A phenylalanine closes the chain of the target, a tail protein known from metagenomes, and offers its aromatic ring to a partner. A helical minibinder of 72 residues was modelled against this ring and the neighboring strands. All structures and effects described here were computational, with a prediction rather than an experiment deciding each outcome.

Target sequence: MQVSIYGGWQAATIADNAKSSDEVDLGRPWDFINISIPTVTSGTLKLQVSESSGGTFQDLGASMTTATTTGAYNDVWKINGYQFIKVVSSATQGAERLIRVRGIRF

Starting binder: MSDEDDEETRQRRENRRMYQQLLQMLRQQEQRYQRYLANGGKDGEDVDATAKRLQQTEEIIQEIEAIIRRLA

The two are predicted to dock like this:
Amino acid sequence: MQVSIYGGWQAATIADNAKSSDEVDLGRPWDFINISIPTVTSGTLKLQVSESSGGTFQDLGASMTTATTTGAYNDVWKINGYQFIKVVSSATQGAERLIRVRGIRF
Amino acid sequence: MSDEDDEETRQRRENRRMYQQLLQMLRQQEQRYQRYLANGGKDGEDVDATAKRLQQTEEIIQEIEAIIRRLA
Repeated sequence: MQVSIYGGWQAATIADNAKSSDEVDLGRPWDFINISIPTVTSGTLKLQVSESSGGTFQDLGASMTTATTTGAYNDVWKINGYQFIKVVSSATQGAERLIRVRGIRF
Repeated sequence: MSDEDDEETRQRRENRRMYQQLLQMLRQQEQRYQRYLANGGKDGEDVDATAKRLQQTEEIIQEIEAIIRRLA
């Protein structure tokens, strides 16, 4: 049985009229994620992280990105061993944004 | 040759393929960040964040390339 370097895809959807996704449980700690980003309002996306479900979420250091306004893309972001994340935009979203994430271990 | 030996060989090829696909994604990410910095990055916080992510991307690329060489 081959062991994939990827975890399963999880939804990190930002609801209409919101800036943040709900908590995403990646199932275990991961060093990296693959994040699938739809077209969103221009600005930045960042991560908030927690070591526990329902805990206090804090910004993940200087993990800021410039979202492009020209189309969907995938990124690989370093998340430093956290299991619980939120995806947070700098702008209130005017529609539901179907962001997806999965862990990467190499 | 045992079933385990055949499965190990197949796993090695699939692992290498996975890392090559990841490397392609990282190269595209690198290009997006480079274009941003070259063409439109005038906000200091966005420029700094993008430059840091570009450096991290290049470091990850080096790690993945080394892994692929070991699987060759």

In the starting design, the first parent, Tyr19 and Leu22 of helix 1 joined Ile60, Glu63, Ile64 and Ile67 of helix 2 around that ring, target Phe106. Farther along helix 1, Gln29, Arg32 and Tyr33 converged on target Asp75.

The first mutant, Leu22→Ile, Gln29→Val and Arg53→Trp, was predicted to bind far more weakly. Leu22 had touched target Ile104 and Phe106, Gln29 had hydrogen-bonded to the backbone of target Val76, and Arg53 of helix 2 had rested against target Met64, Thr65 and Trp77. The mutant could not be placed reliably, leaving its contacts unknown.

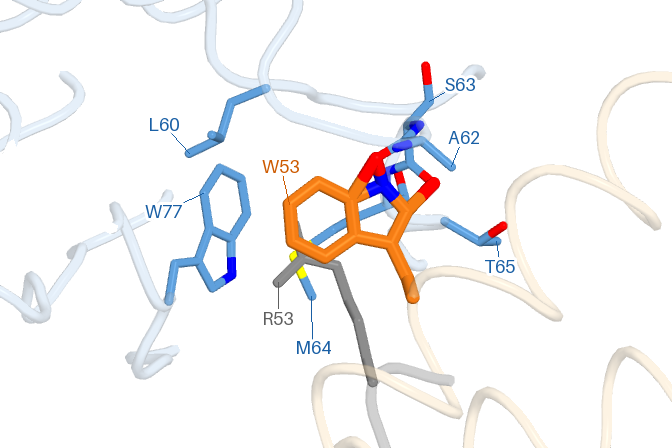
Arg53→Trp near target Met64, Thr65 and Trp77, with the old side chain gray, the new one orange and target residues blue. These views use one predicted model apiece and draw its polar contacts as dashes; the text goes by what most predictions agree on, which may be fewer bonds.

Predicted affinity fell with Tyr19→Phe, Met25→Leu and Glu63→Asp. Positions 19 and 63 kept their partners, but residue 25, in helix 1, exchanged target Asn34 and Val76 for Asp75. Nearby Gln29 lost its backbone hydrogen bond, a possible cost of that repacking.

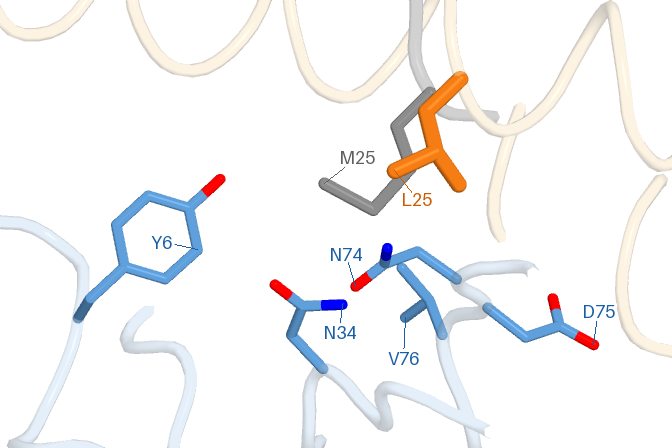
Met25→Leu beside target Asn34, Asn74, Asp75 and Val76.

The calculation strongly disfavored Gln11→Tyr, Leu22→Met and Met25→Tyr, all in helix 1. Tyr11 gained a hydrogen bond to the backbone of target Gln2, but Tyr25 retained only target Asn74. Gln29 and Arg32 lost their bonds to the target backbone, and Arg32 its salt bridge to target Asp75, perhaps outweighing the gains.

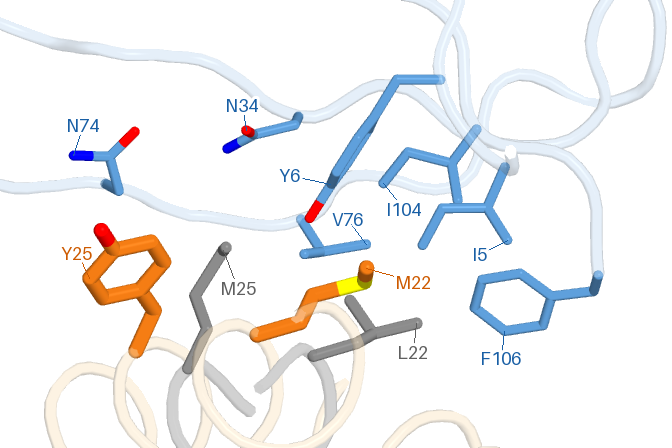
Leu22→Met and Met25→Tyr among target Tyr6, Asn74, Val76 and Ile104.

Leu22→Ile, Gln29→Glu and Tyr33→Phe were predicted to weaken binding greatly. Glu29 brought a negative charge close to target Asp75, Phe33 lacked the hydroxyl that had bonded to it, and the Arg32 salt bridge disappeared. Trading donors for a repelling carboxylate was the likely liability.

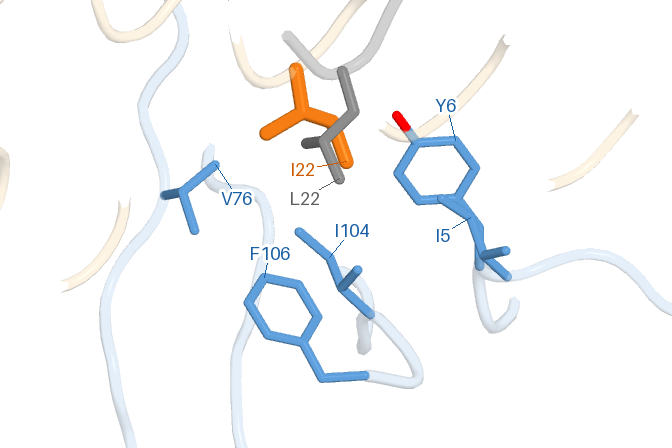
Leu22→Ile near target Tyr6, Ile104 and Phe106.

Glu14→Ala, Ile60→Thr and Glu63→Asp left predicted affinity about level. Ala14 in helix 1 touched target Gln2, and Thr60 still reached target Phe32 and Phe106. The shorter Asp63 lost the latter ring, suggesting that this contact was dispensable.

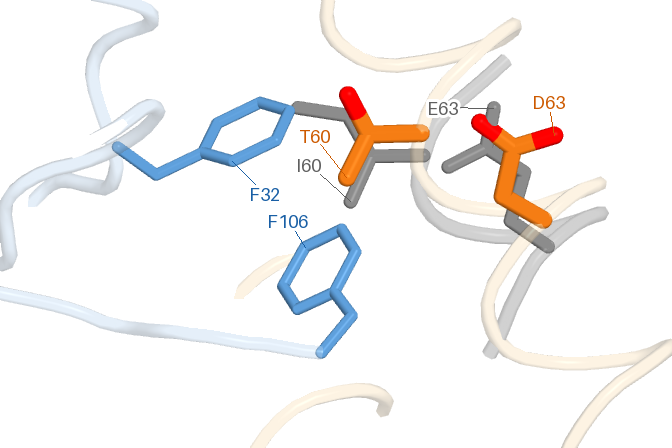
Ile60→Thr and Glu63→Asp beside target Phe32 and Phe106.

A mutant carrying Gln11→Glu, Met25→Leu and Arg32→His was predicted to bind worse. Arginine had engaged target Tyr73, Asn74 and Asp75, whereas histidine, shorter and mostly uncharged, held none of them. Leu25 kept only target Asn74, and Glu11 remained peripheral.

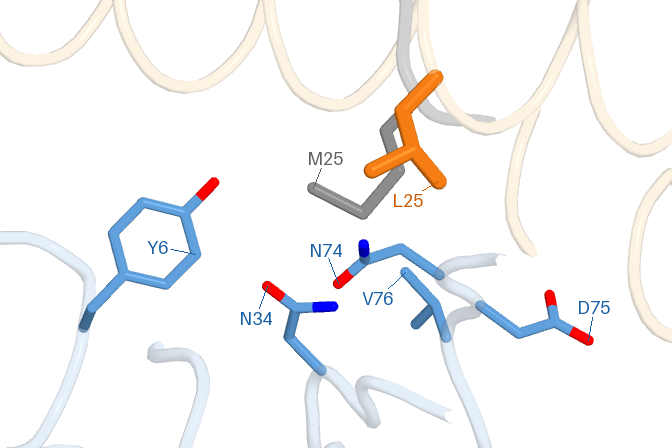
Met25→Leu near target Asn34, Asn74 and Val76.

With Met18→Tyr, Met25→Asn and Ile60→Trp, computed binding hardly changed. Tyr18 in helix 1 added target Tyr6 to its partners, and Trp60 spread onto target Val76 and Lys78. The larger rings may have offset looser packing at Asn25 and the withdrawal of Glu63 and Ile67 from target Phe106.

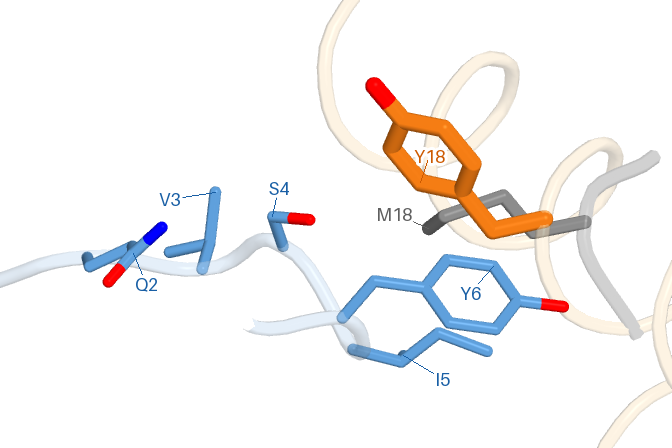
Met18→Tyr against target Ser4, Ile5 and Tyr6.

Gln29→Asn, with Glu45→Gln and Asp46→Ser in helix 2, was predicted to strengthen binding, and this mutant became the parent. The binder shifted, and the shorter amide at 29 left the backbone of target Val76 to hydrogen-bond with Asp75 and the Asn74 backbone while lying against Tyr73. A neutral donor plausibly suited this acidic spot. Gln45 and Ser46 only grazed the target, although their removal of negative charge may also have helped.

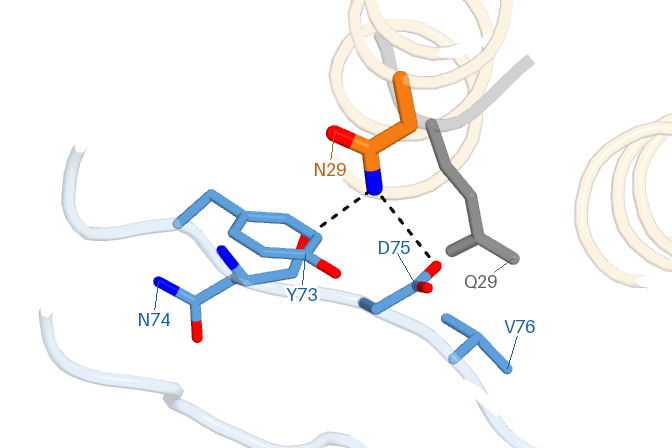
Gln29→Asn beside target Tyr73, Asn74, Asp75 and Val76.

On this parent, Asn15→Ser, Met25→Phe and Asn29→Glu made predicted affinity fall steeply. Asn15 had touched target Ile5, while the other two had met the strand bearing target Asp75. Charge repulsion from Glu29 was conceivable, but no dependable arrangement emerged to show it.

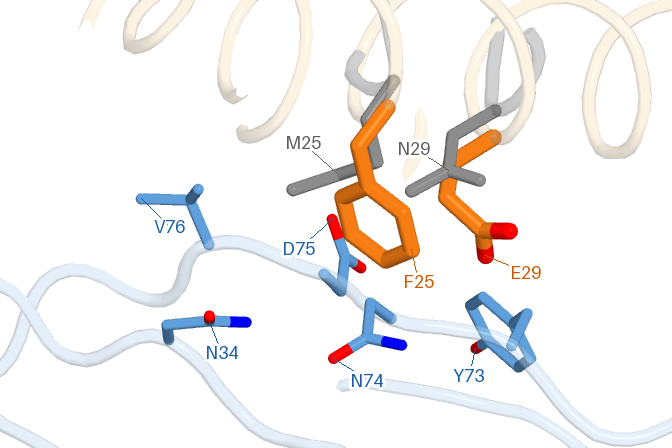
Met25→Phe and Asn29→Glu, overlaid on the parent's pose, near target Tyr73, Asn74 and Asp75.

The mutant with Met18→Asp, Tyr19→Phe and Gln56→Asn was predicted to bind more tightly and was carried forward as the parent. Asp18 still lay against target Ile5 and Tyr6, and Phe19 kept target Ile5 and Phe106 while giving up a bond to the Arg105 backbone. Asn56 in helix 2 stayed marginal. Gln11 gained a hydrogen bond to the backbone of target Val3, but the contacts offered no clear explanation.

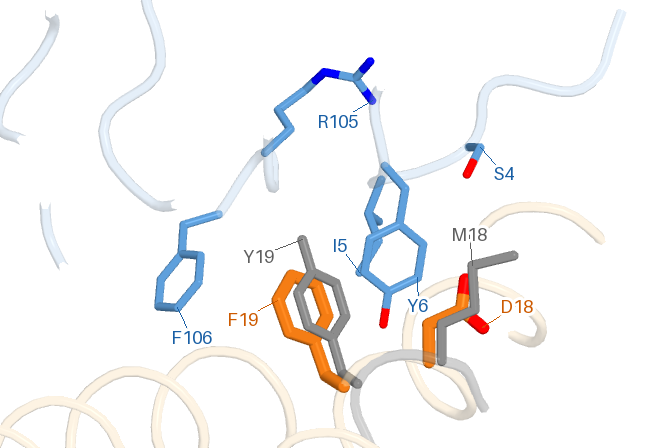
Met18→Asp and Tyr19→Phe near target Ile5, Tyr6, Arg105 and Phe106.

The calculation was largely indifferent to Glu14→Ala, Asn15→Asp and Lys52→Gln. Asp15 formed a salt bridge with target Arg105, while Ala14 gave up a hydrogen bond to target Gln2 and residue 52, in helix 2, left target Ala62. Gains and losses apparently cancelled.

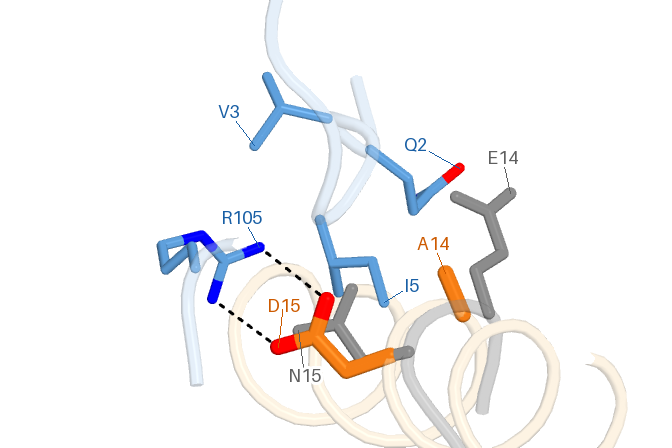
Glu14→Ala and Asn15→Asp beside target Gln2, Ile5 and Arg105.

Gln11→Met, Lys52→Ser and Glu63→Arg were predicted to weaken binding. Methionine preserved the packing against target Gln2 and Val3 but could not replace the amide's hydrogen bond, and Ser52 fell short of target Ala62. The added contact between Arg63 and target Phe32 seemingly did not compensate.

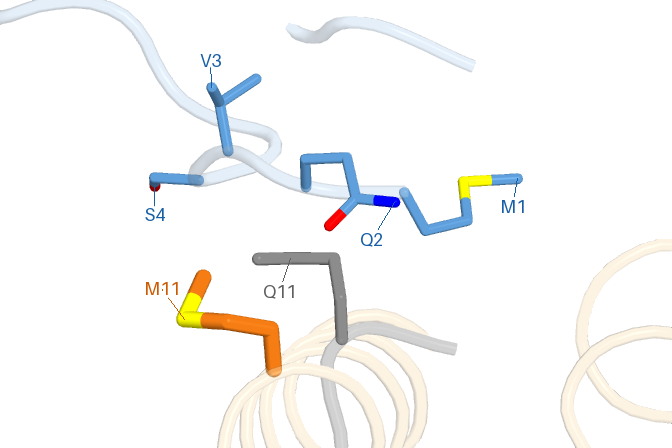
Gln11→Met near target Gln2 and Val3.

After Glu7→Asp, Leu22→Ile and Arg53→Leu, predicted affinity fell. In this parent, Arg53 formed a salt bridge with target Asp75 and a hydrogen bond to the backbone of target Val76. Leucine offered only packing against target Met64 and Thr65, a probable source of the decline. Asp7 also lost a bond to the backbone of target Gln2, whereas position 22 kept its partners.

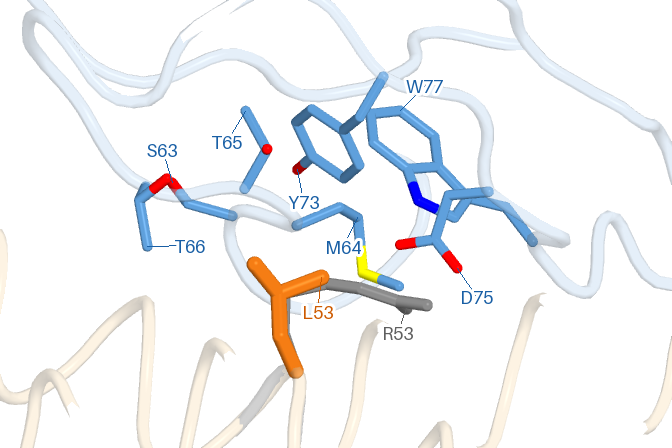
Arg53→Leu among target Met64, Thr65, Asp75 and Trp77.

A mutant combining Glu7→Pro, Gln28→Arg and Tyr33→Trp, all in helix 1, was predicted to bind about as well as the parent. Neither Pro7 nor Arg28 engaged the target. Trp33 covered target Tyr73 and Asp75 without tyrosine's hydrogen bonds, so a broader ring may have substituted for them.

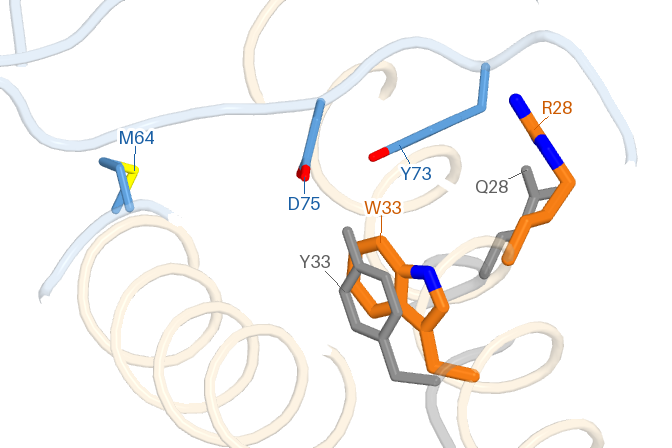
Tyr33→Trp and Gln28→Arg with target Met64, Tyr73 and Asp75.

Asp18→Met, Gln24→Arg and Ser46→Asp were disfavored by the calculation. Met18 touched target Ser4 in place of Tyr6, Arg24 in helix 1 found no lasting partner, and Asp46 merely brushed the surface. Two replacements undid parts of earlier gains, hinting that Asp18 or Ser46 mattered without distinguishing between them.

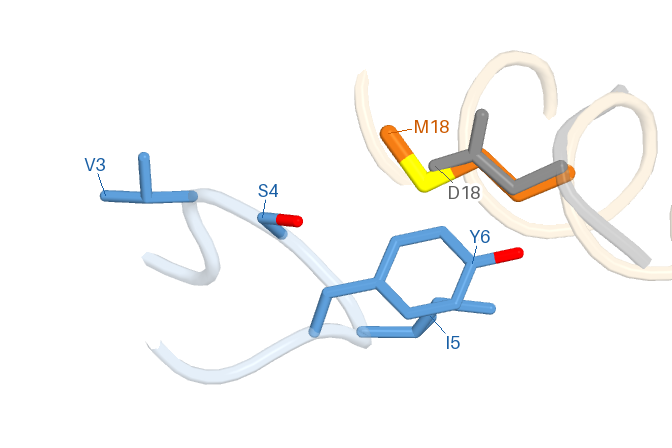
Asp18→Met beside target Ser4, Ile5 and Tyr6.

With Met25→Leu, Arg32→His and Ala49→Tyr, the binder was predicted to bind more weakly. Tyr49 in helix 2 settled against target Thr44 and Met64, but Leu25 lost target Asp75, and binder residues 29, 32 and 33 all released target Tyr73. Losing that ring probably cost more than the new packing returned.

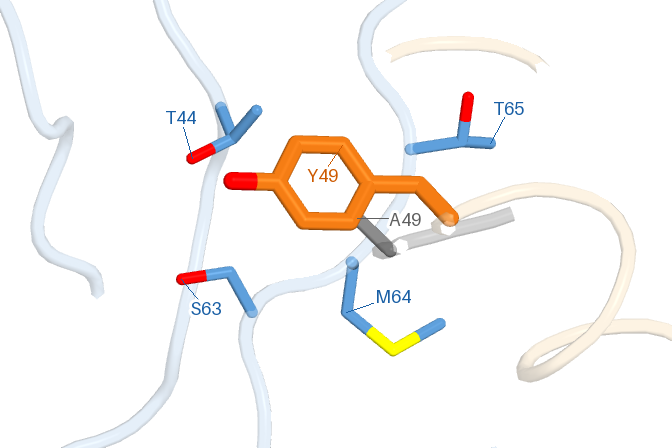
Ala49→Tyr near target Thr44, Ser63, Met64 and Thr65.

Asn29→Asp, Arg32→Phe and Ile60→Trp gave a mutant predicted to bind far worse. Asp29 kept the bond to the backbone of target Asn74 but lost the one to target Asp75, as expected when an amide becomes a carboxylate. The binder shifted, residue 32 moved from target Tyr73 to Thr70, and Leu22 left target Tyr6 and Ile104. A new bond from Trp60 to the backbone of target Val76 was evidently insufficient.

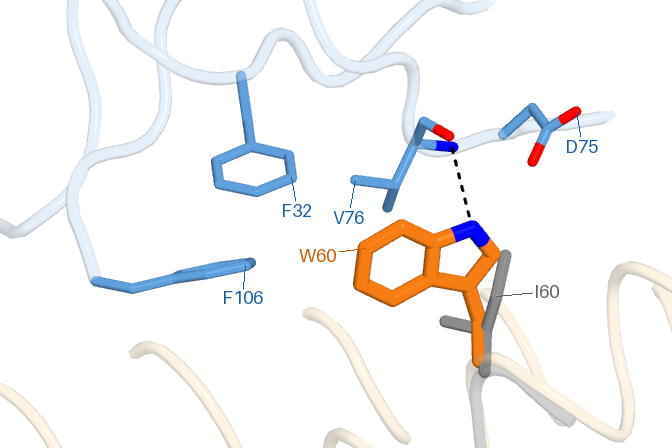
Ile60→Trp, with the parent overlaid on the new pose, near target Phe32, Val76 and Phe106.

The best design therefore carried Met18→Asp, Tyr19→Phe, Gln29→Asn, Glu45→Gln, Asp46→Ser and Gln56→Asn. Its interface was modelled with confidence, and it was predicted to bind far more tightly than the starting binder.

Final binder: MSDEDDEETRQRRENRRDFQQLLQMLRQNEQRYQRYLANGGKDGQSVDATAKRLQNTEEIIQEIEAIIRRLA

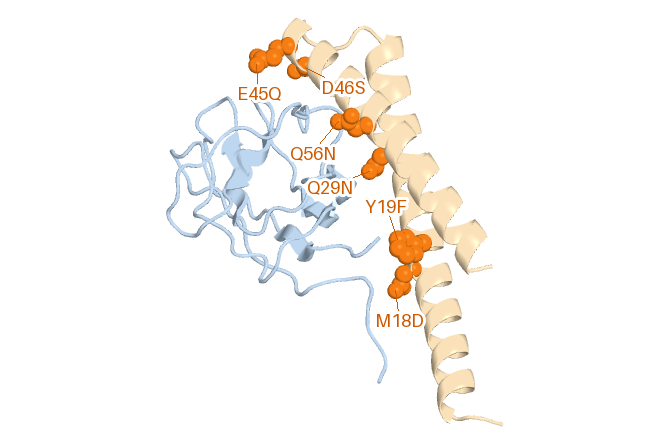
The final complex, with the target pale blue, the binder pale orange and side chains that differ from the start as orange spheres.

The predictions favored a binder that met target Tyr73 and Asp75 with donors, rings and positive charge: a short neutral amide at 29, arginines at 32 and 53, and tyrosine or tryptophan at 33. They also favored a nonpolar face over target Ile5, Phe32, Val76, Ile104 and Phe106, supplied by the binder's Phe19, Leu22, Leu26, Ile60, Ile64 and Ile67, with some latitude in size at 60. Along the start of the target chain, the preferred design placed a hydrogen-bonding Gln11 and an aspartate at 18.

Because replacements always came in groups, these individual preferences remained inferences. The clearest thing to avoid was an acid at binder position 29, which accompanied a large predicted loss every time. Every mutant that replaced Leu22, Arg32 or Arg53 was also disfavored, as was every one that exchanged the flexible Met25 for leucine or an aromatic ring.